Fitting a minibinder to a putative gamma-glutamylcyclotransferase

The surface our binder covers is a stretch of helix and neighbouring loops, with tyrosines and methionines set among charged side chains. It belongs to a putative gamma-glutamylcyclotransferase from Liliopsida, and the binder is a helical protein of 76 residues. Every structure and every effect on binding here comes from computation, not from experiment.

Target sequence: MEDKRISSPDEHMVFVYGTLMDDQIVKALLKRVPSSFPAILHNHNRYKIEGRVYPAIIPEHSKIVTGKVYPDITDTELDIFDYYEDSGYDKRTVEVVLIEGLEKLTVHAYVWKNKNELKLHGDWSIDEWKQKYFEDYYRMTIQCIEDYHEMRDKDW

Starting binder: MSRDEEEEEILERVLERLEEHGIPAEVYVPLVYQLIKRAGDPDAYERFRKIFYRLGISPEIFDEIYDLIEEELARL

The two are predicted to dock like this:
């Protein structure tokens, strides 16, 4: 498939800006690393969340968030992302601009609901997160996704 | 207070307890949320005890946080 920017009817486009940008995390969750395209989400800003190692984005006029789009996420894979992205996020439909070619796409994104008034601050960076937290976070992610699959098999 | 707000208060209590044992609690937030949501299910104790053990968290520490979660949920 040569046109990586058009998903099929059974596939979802997802913009990621935090821990899901890491190939090892995504591979642990999905058992593959999907194709991705660098992208910008306008009128949002990315913050650290006090007491958490993962970031938030919220609407904020004239700010941008850089990240990437996975254009070919299946229904099952989206369920896994929904499981992974805790209840503090709201899955919304947003418009992003691909950095290459400047195409606009309508995609899913996990936007922070300002749950429990946790303070947002600073600039979250994937490099800082990888340096400080990756090993423990990855080991935890492996255990969680294994339990997710075991439970899903039993709930049929 | 909503169920989500109550779960967040429980989460903060659990994170404090993990910190008291020298465990870097912020990393485990997603796992603790899952435990809080599943506490009371018939097999939750044994499943999560094994998960925490594989992550290097002793059964004694797990029992402390599980008991805390059950006590807090029972007050609701």

Changes are always made in the binder. Each design is built on, and compared with, the best so far, which we call the working design.

Q: In the first helix, E12 forms a salt bridge with target R52. In the third, R54 hydrogen-bonds to target Q143 and, through a backbone contact, R139. Is E12D+R54I predicted to at least match the working design?

A: No, it falls short. D12 loses the bridge, and I54 keeps the R139 bond but cannot hydrogen-bond through its side chain. Either loss might contribute.

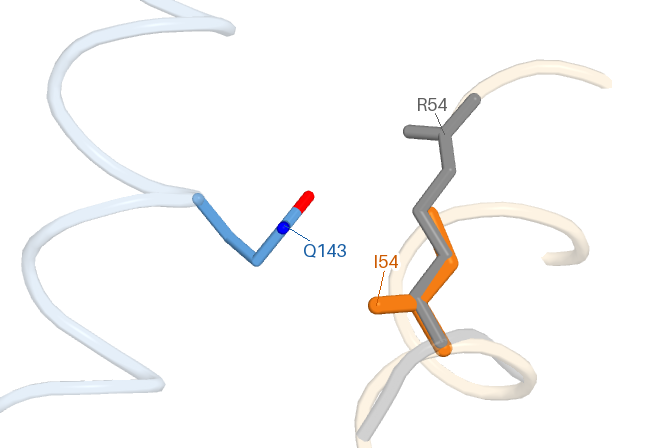
R54I beside target Q143, with the old side chain gray, the new one orange and target residues blue. Throughout, dashed lines are the polar contacts of just the one model drawn; the discussion ignores those that don't recur across predictions.

Q: Would E12D+L15V be expected to mature affinity? E12 pairs with target R52, which L15 only grazes.

A: No, predicted affinity erodes. This time D12 keeps the bridge, while V15 loses touch with the target. The shorter acid may reach less comfortably, but the contacts do not settle it.

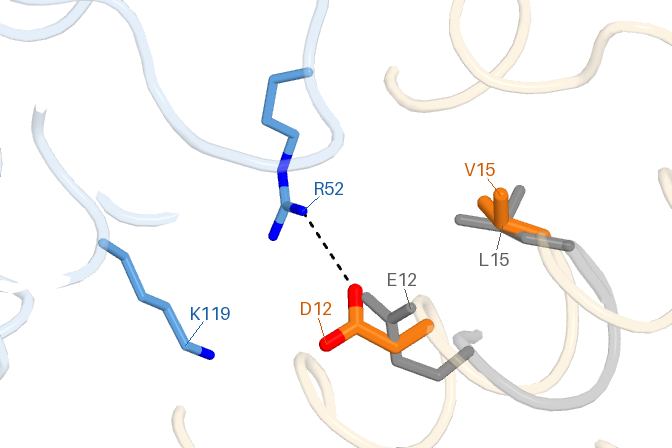
E12D+L15V with target R52 and K119.

Q: L31, in the second helix, rests on target M140 and C144, and E12 bridges to target R52. What does E12D+L31D do to predicted binding?

A: Negative, and strongly so. No reliable complex emerges. Burying a charge against nonpolar, sulfur-containing side chains is probably costly.

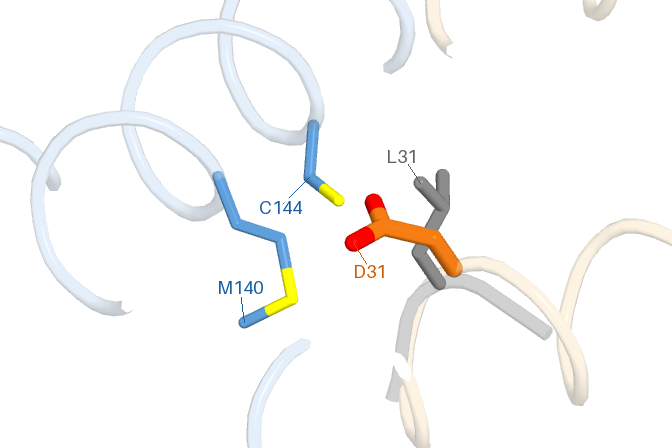
L31D overlaid on the working design's pose, with target M140 and C144.

Q: K37 has no lasting target contact, while I51 lies against target Q143 and D147. Should K37P+I51V clear the bar set by the working design?

A: No, it is predicted to fall far short. V51 no longer reaches D147, and binder Y28 leaves target M140. Proline lacks the backbone NH a helix needs, so it may distort the second helix.

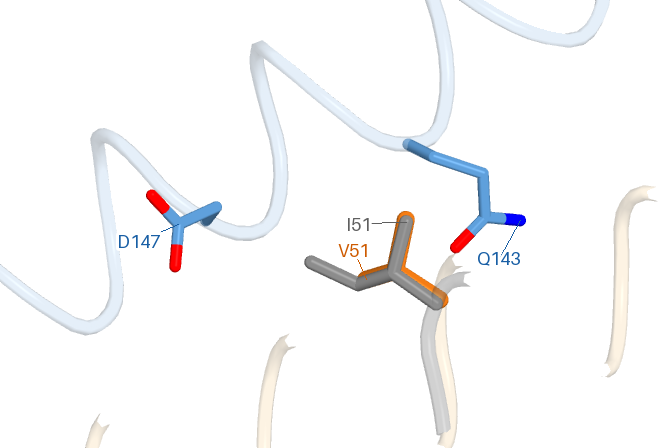
I51V with target Q143 and D147.

Q: D4 just brushes target K115, as L15 does target R52. Would D4S+L15S count as affinity-maturing in the model?

A: No, predicted affinity stays about flat. S4 still brushes K115 and S15 makes no lasting contact, suggesting that these first-helix positions contribute little directly.

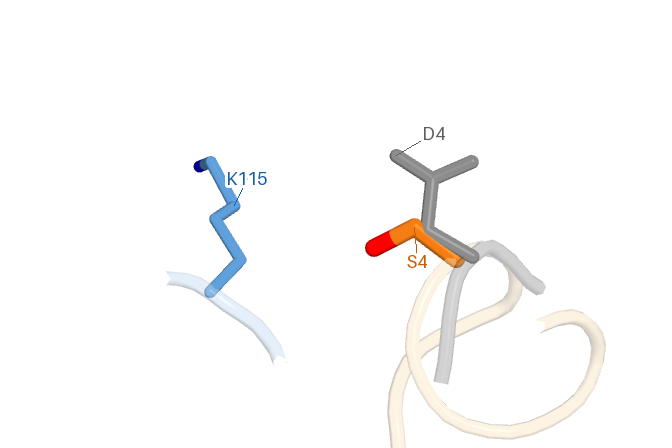
D4S with target K115.

Q: Early in the second helix, E26 sits against target G51 and Y28 against target M140. How does E26H+Y28F affect modelled binding?

A: Negative, by a wide margin. The binder finds no dependable placement. A ring at 26 may crowd the target's loop, or the tyrosine hydroxyl may matter; we cannot separate them.

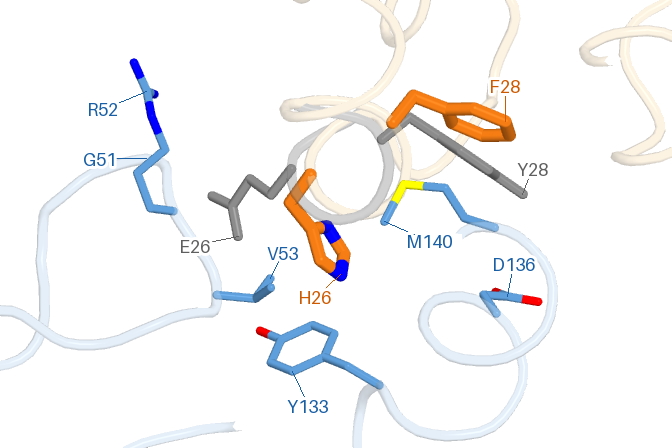
E26H+Y28F overlaid on the working design's pose, with target G51, R52, V53, Y133, D136 and M140.

Q: Consider E26A+Q34H, where E26 meets target G51 and Q34 meets target Y83. Is it predicted to be at least as good as the working design?

A: Yes, and it surpasses it. A26 nestles against target R52, and H34 stays on Y83. Small, helix-friendly alanine may fit the loop better, and histidine may suit an aromatic neighbour. Both are carried into the new working design.

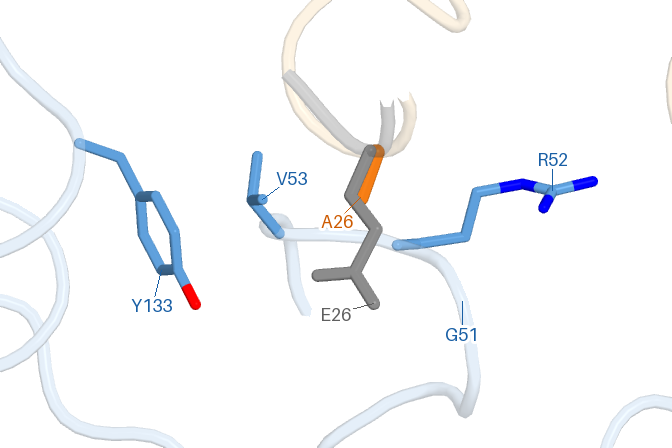
E26A with target G51, R52, V53 and Y133.

Q: L31 covers target M140 and C144, and L55, in the third helix, covers target R139, M140 and Q143. Is L31H+L55M expected to mature affinity?

A: No, predicted affinity erodes badly, and the binding geometry becomes uncertain. Both leucines flank M140, where a polar ring or a more flexible chain may fit poorly.

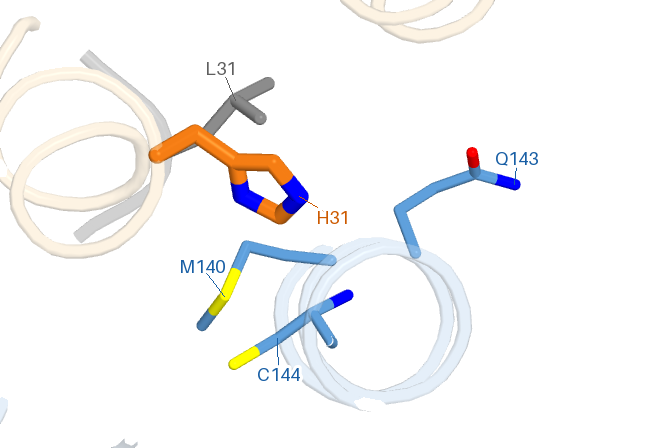
L31H with target M140, Q143 and C144.

Q: E5 skims target N116, while V27 tucks against target Y133, D136 and Y137. What is the computed effect of E5S+V27N on binding?

A: Strongly negative, with no trustworthy docked arrangement. Since E5 contributes so little contact, the likelier cause is putting a polar amide against the tyrosine rings.

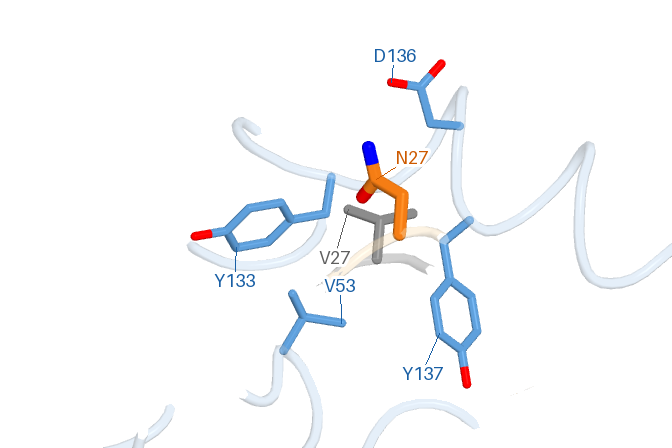
V27N overlaid on the working design's pose, with target V53, Y133, D136 and Y137.

Q: In the third helix, D43 pairs with target K154, and L55 spans target R139, M140 and Q143. Does D43Y+L55Q meet our bar in the prediction?

A: No, it misses by a long way. Y43 has no stable partner, and Q55 retains only M140. Losing a charge pair and some nonpolar cover could each hurt.

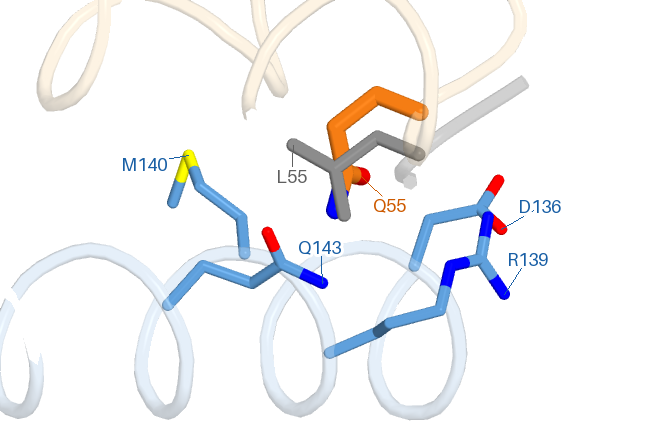
L55Q with target D136, R139, M140 and Q143.

Q: Would V27L+K37G improve predicted affinity? V27 contacts target Y133, D136 and Y137, while K37 has no regular partner.

A: No, predicted affinity drops sharply. L27 is still nonpolar but loses Y137, hinting that valine's compact shape matters. Glycine may also loosen the helix.

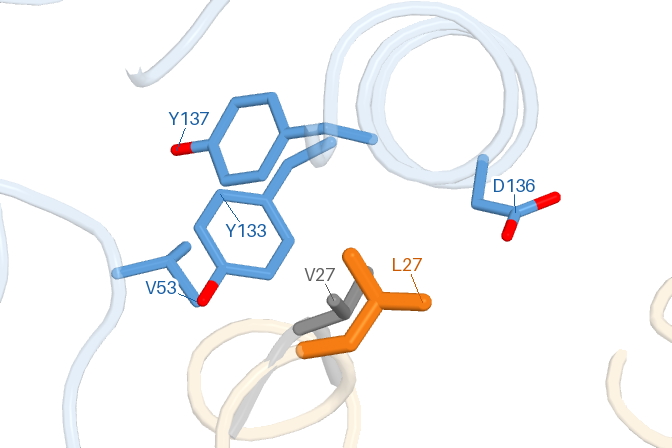
V27L with target V53, Y133, D136 and Y137.

Q: E12 bridges to target R52, and L55 leans on target R139, M140 and Q143. What should E12L+L55I do to binding?

A: Negative, with a large predicted loss. L12 cannot make the bridge, while I55 leaves M140 and scarcely reaches the others. Isoleucine branches closer to the backbone than leucine, which may spoil the fit.

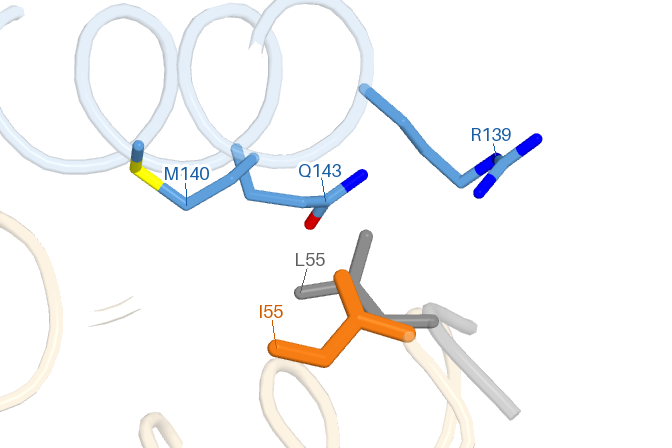
L55I with target R139, M140 and Q143.

Q: P30, in the second helix, touches target Y54 and M140, and I51 touches target Q143 and D147. Is P30K+I51K predicted to hold its own against the working design?

A: Yes, and it far surpasses it. K30 keeps the old contacts, lies along target Y84, hydrogen-bonds to its backbone and pairs with target D86. K51 also keeps its contacts and adds salt bridges to target E146 and E150. Lysine plausibly suits both sites because its carbon chain packs while its charged tip reaches acids. Removing proline may also steady the helix. Both changes join the working design, with the credit undivided.

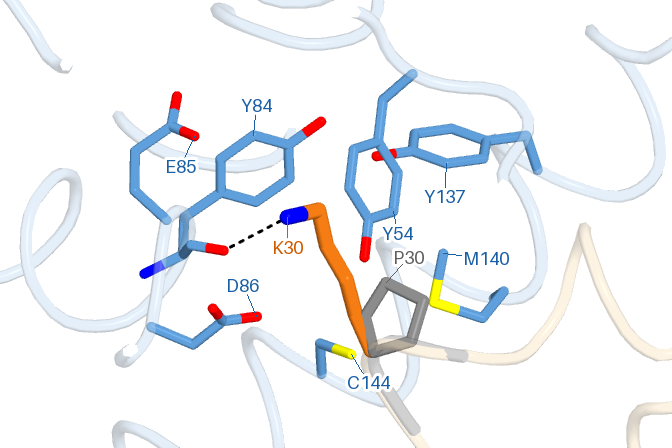
P30K with target Y54, Y84, E85, D86, Y137, M140 and C144.

Q: S2 has no persistent target contact, while R54 bonds to target R139 and Q143 and now pairs with target E146. Would S2T+R54N mature affinity in the model?

A: No, predicted affinity is essentially level. T2 stays free, and N54 only grazes R139 and Q143. The arginine's contacts appear dispensable here, perhaps because binder K51 also engages E146.

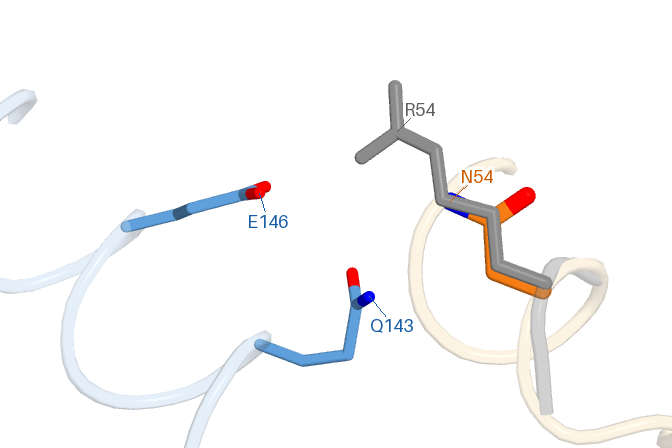
R54N with target Q143 and E146.

Q: Now take R54N+L76M, replacing the same arginine and the terminal leucine, which has no settled target contact. What is the predicted effect on binding?

A: Neutral. N54 keeps the backbone hydrogen bond with target R139, and M76 finds no partner. Again the arginine seems optional, though we keep the working design.

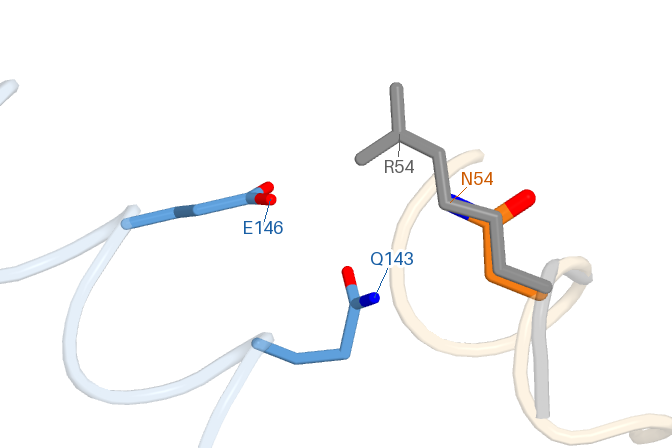
R54N with target Q143 and E146.

Q: H34 rests on target Y83 and bonds to its backbone. K51 lies along target Q143 and D147 and pairs with target E146 and E150. Is H34I+K51Y expected to clear the bar?

A: No, it falls far below, without a convincing modelled complex. Isoleucine has no side-chain hydrogen bond to offer, and tyrosine no positive charge, so either could be responsible.

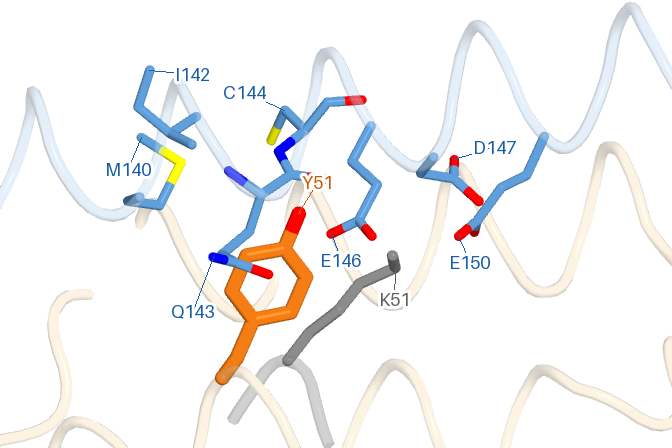
K51Y overlaid on the working design's pose, with target M140, Q143, E146, D147 and E150.

Q: L31 meets target M140, Q143 and C144. R38, further along the second helix, pairs with target D147 and touches target M151. Would L31F+R38Q be affinity-maturing by prediction?

A: No, it erodes predicted affinity. F31 keeps the same neighbours, while Q38 stays on M151 but trades the salt bridge for a hydrogen bond. Binder K51 also loses its bridge to target E146. Weaker charge pairing or the bulkier ring could explain it.

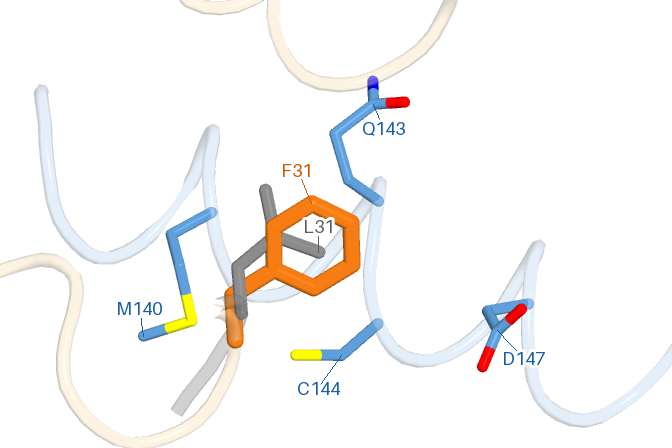
L31F with target M140, Q143, C144 and D147.

Q: E8 now only skirts target R52, S87 and N116, while E12 pairs with R52. How does E8D+E12R affect computed binding?

A: Neutral. R12 gives up the bridge, but D8 pairs with target K115 and hydrogen-bonds to N116, which may compensate. Binder K30 also loses its bridge to target D86, so that pairing appears not to be essential.

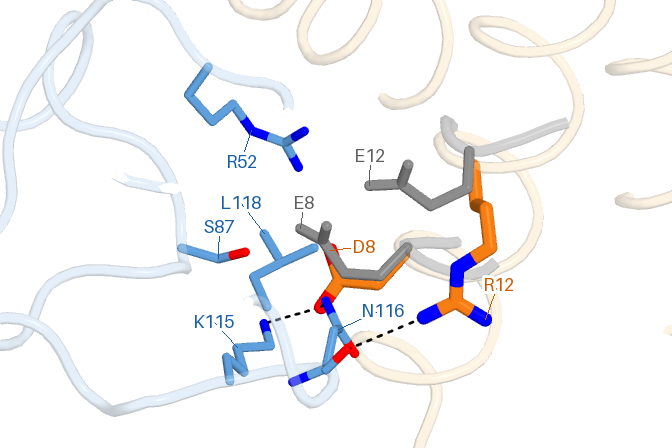
E8D+E12R with target R52, S87, K115, N116 and L118.

Q: L11 lightly touches target R52, and R38 pairs with target D147 beside M151. Is L11E+R38L predicted to match the working design?

A: No, it falls far short. L38 touches D147 and M151 but cannot complement the acid, and E11 only brushes target R52 and K115. Binder E12 and K30 lose their bridges too. The missing arginine may matter, as may a new charge disturbing the binder's own packing.

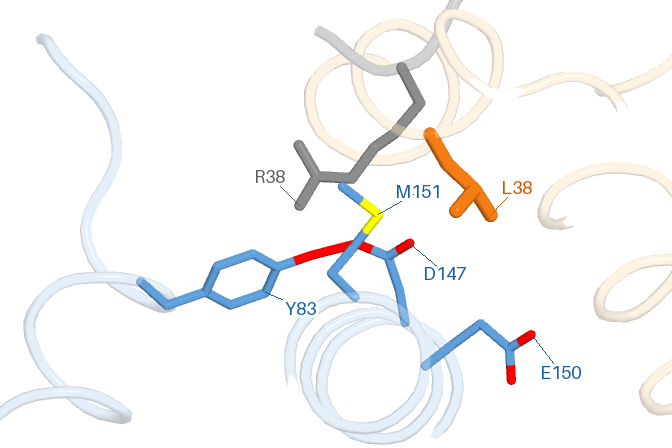
R38L with target Y83, D147, E150 and M151.

The best design overall is E26A+P30K+Q34H+I51K, predicted to bind far better than the starting binder, with a confidently modelled interface.

Final binder: MSRDEEEEEILERVLERLEEHGIPAAVYVKLVYHLIKRAGDPDAYERFRKKFYRLGISPEIFDEIYDLIEEELARL

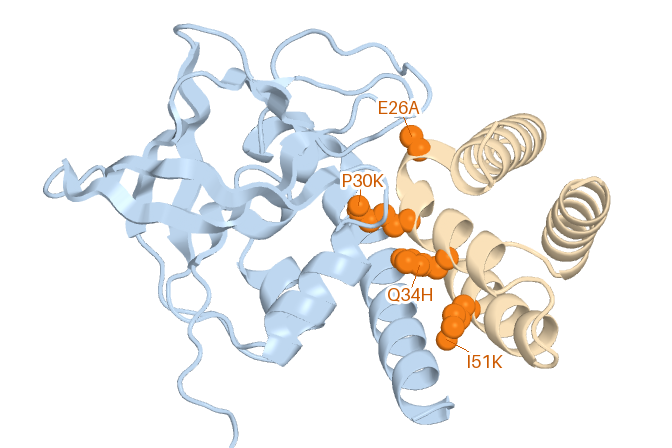
The whole final complex, with the target pale blue, the binder pale orange and side chains that differ from the start as orange spheres.

What does this target want? Because the changes came in pairs, each preference is an inference. The predictions favor a closely fitted nonpolar centre on the binder's second and third helices: valine at 27 against target Y133 and Y137, and leucines at 31 and 55, with Y28, around target M140. Alongside it they favor small alanine at 26 and histidine at 34, next to target Y83.

Around that centre they favor long, positive side chains: K30 towards target Y84 and D86, and R38 and K51 towards target E146, D147 and E150. Binder positions 2, 4, 54 and 76 look more forgiving. E12 is best kept opposite target R52 unless other contacts make up for it.

The predictions argue against polar or differently shaped residues in the centre, proline or glycine at 37, and removing the positive charges that face the target's acidic helix.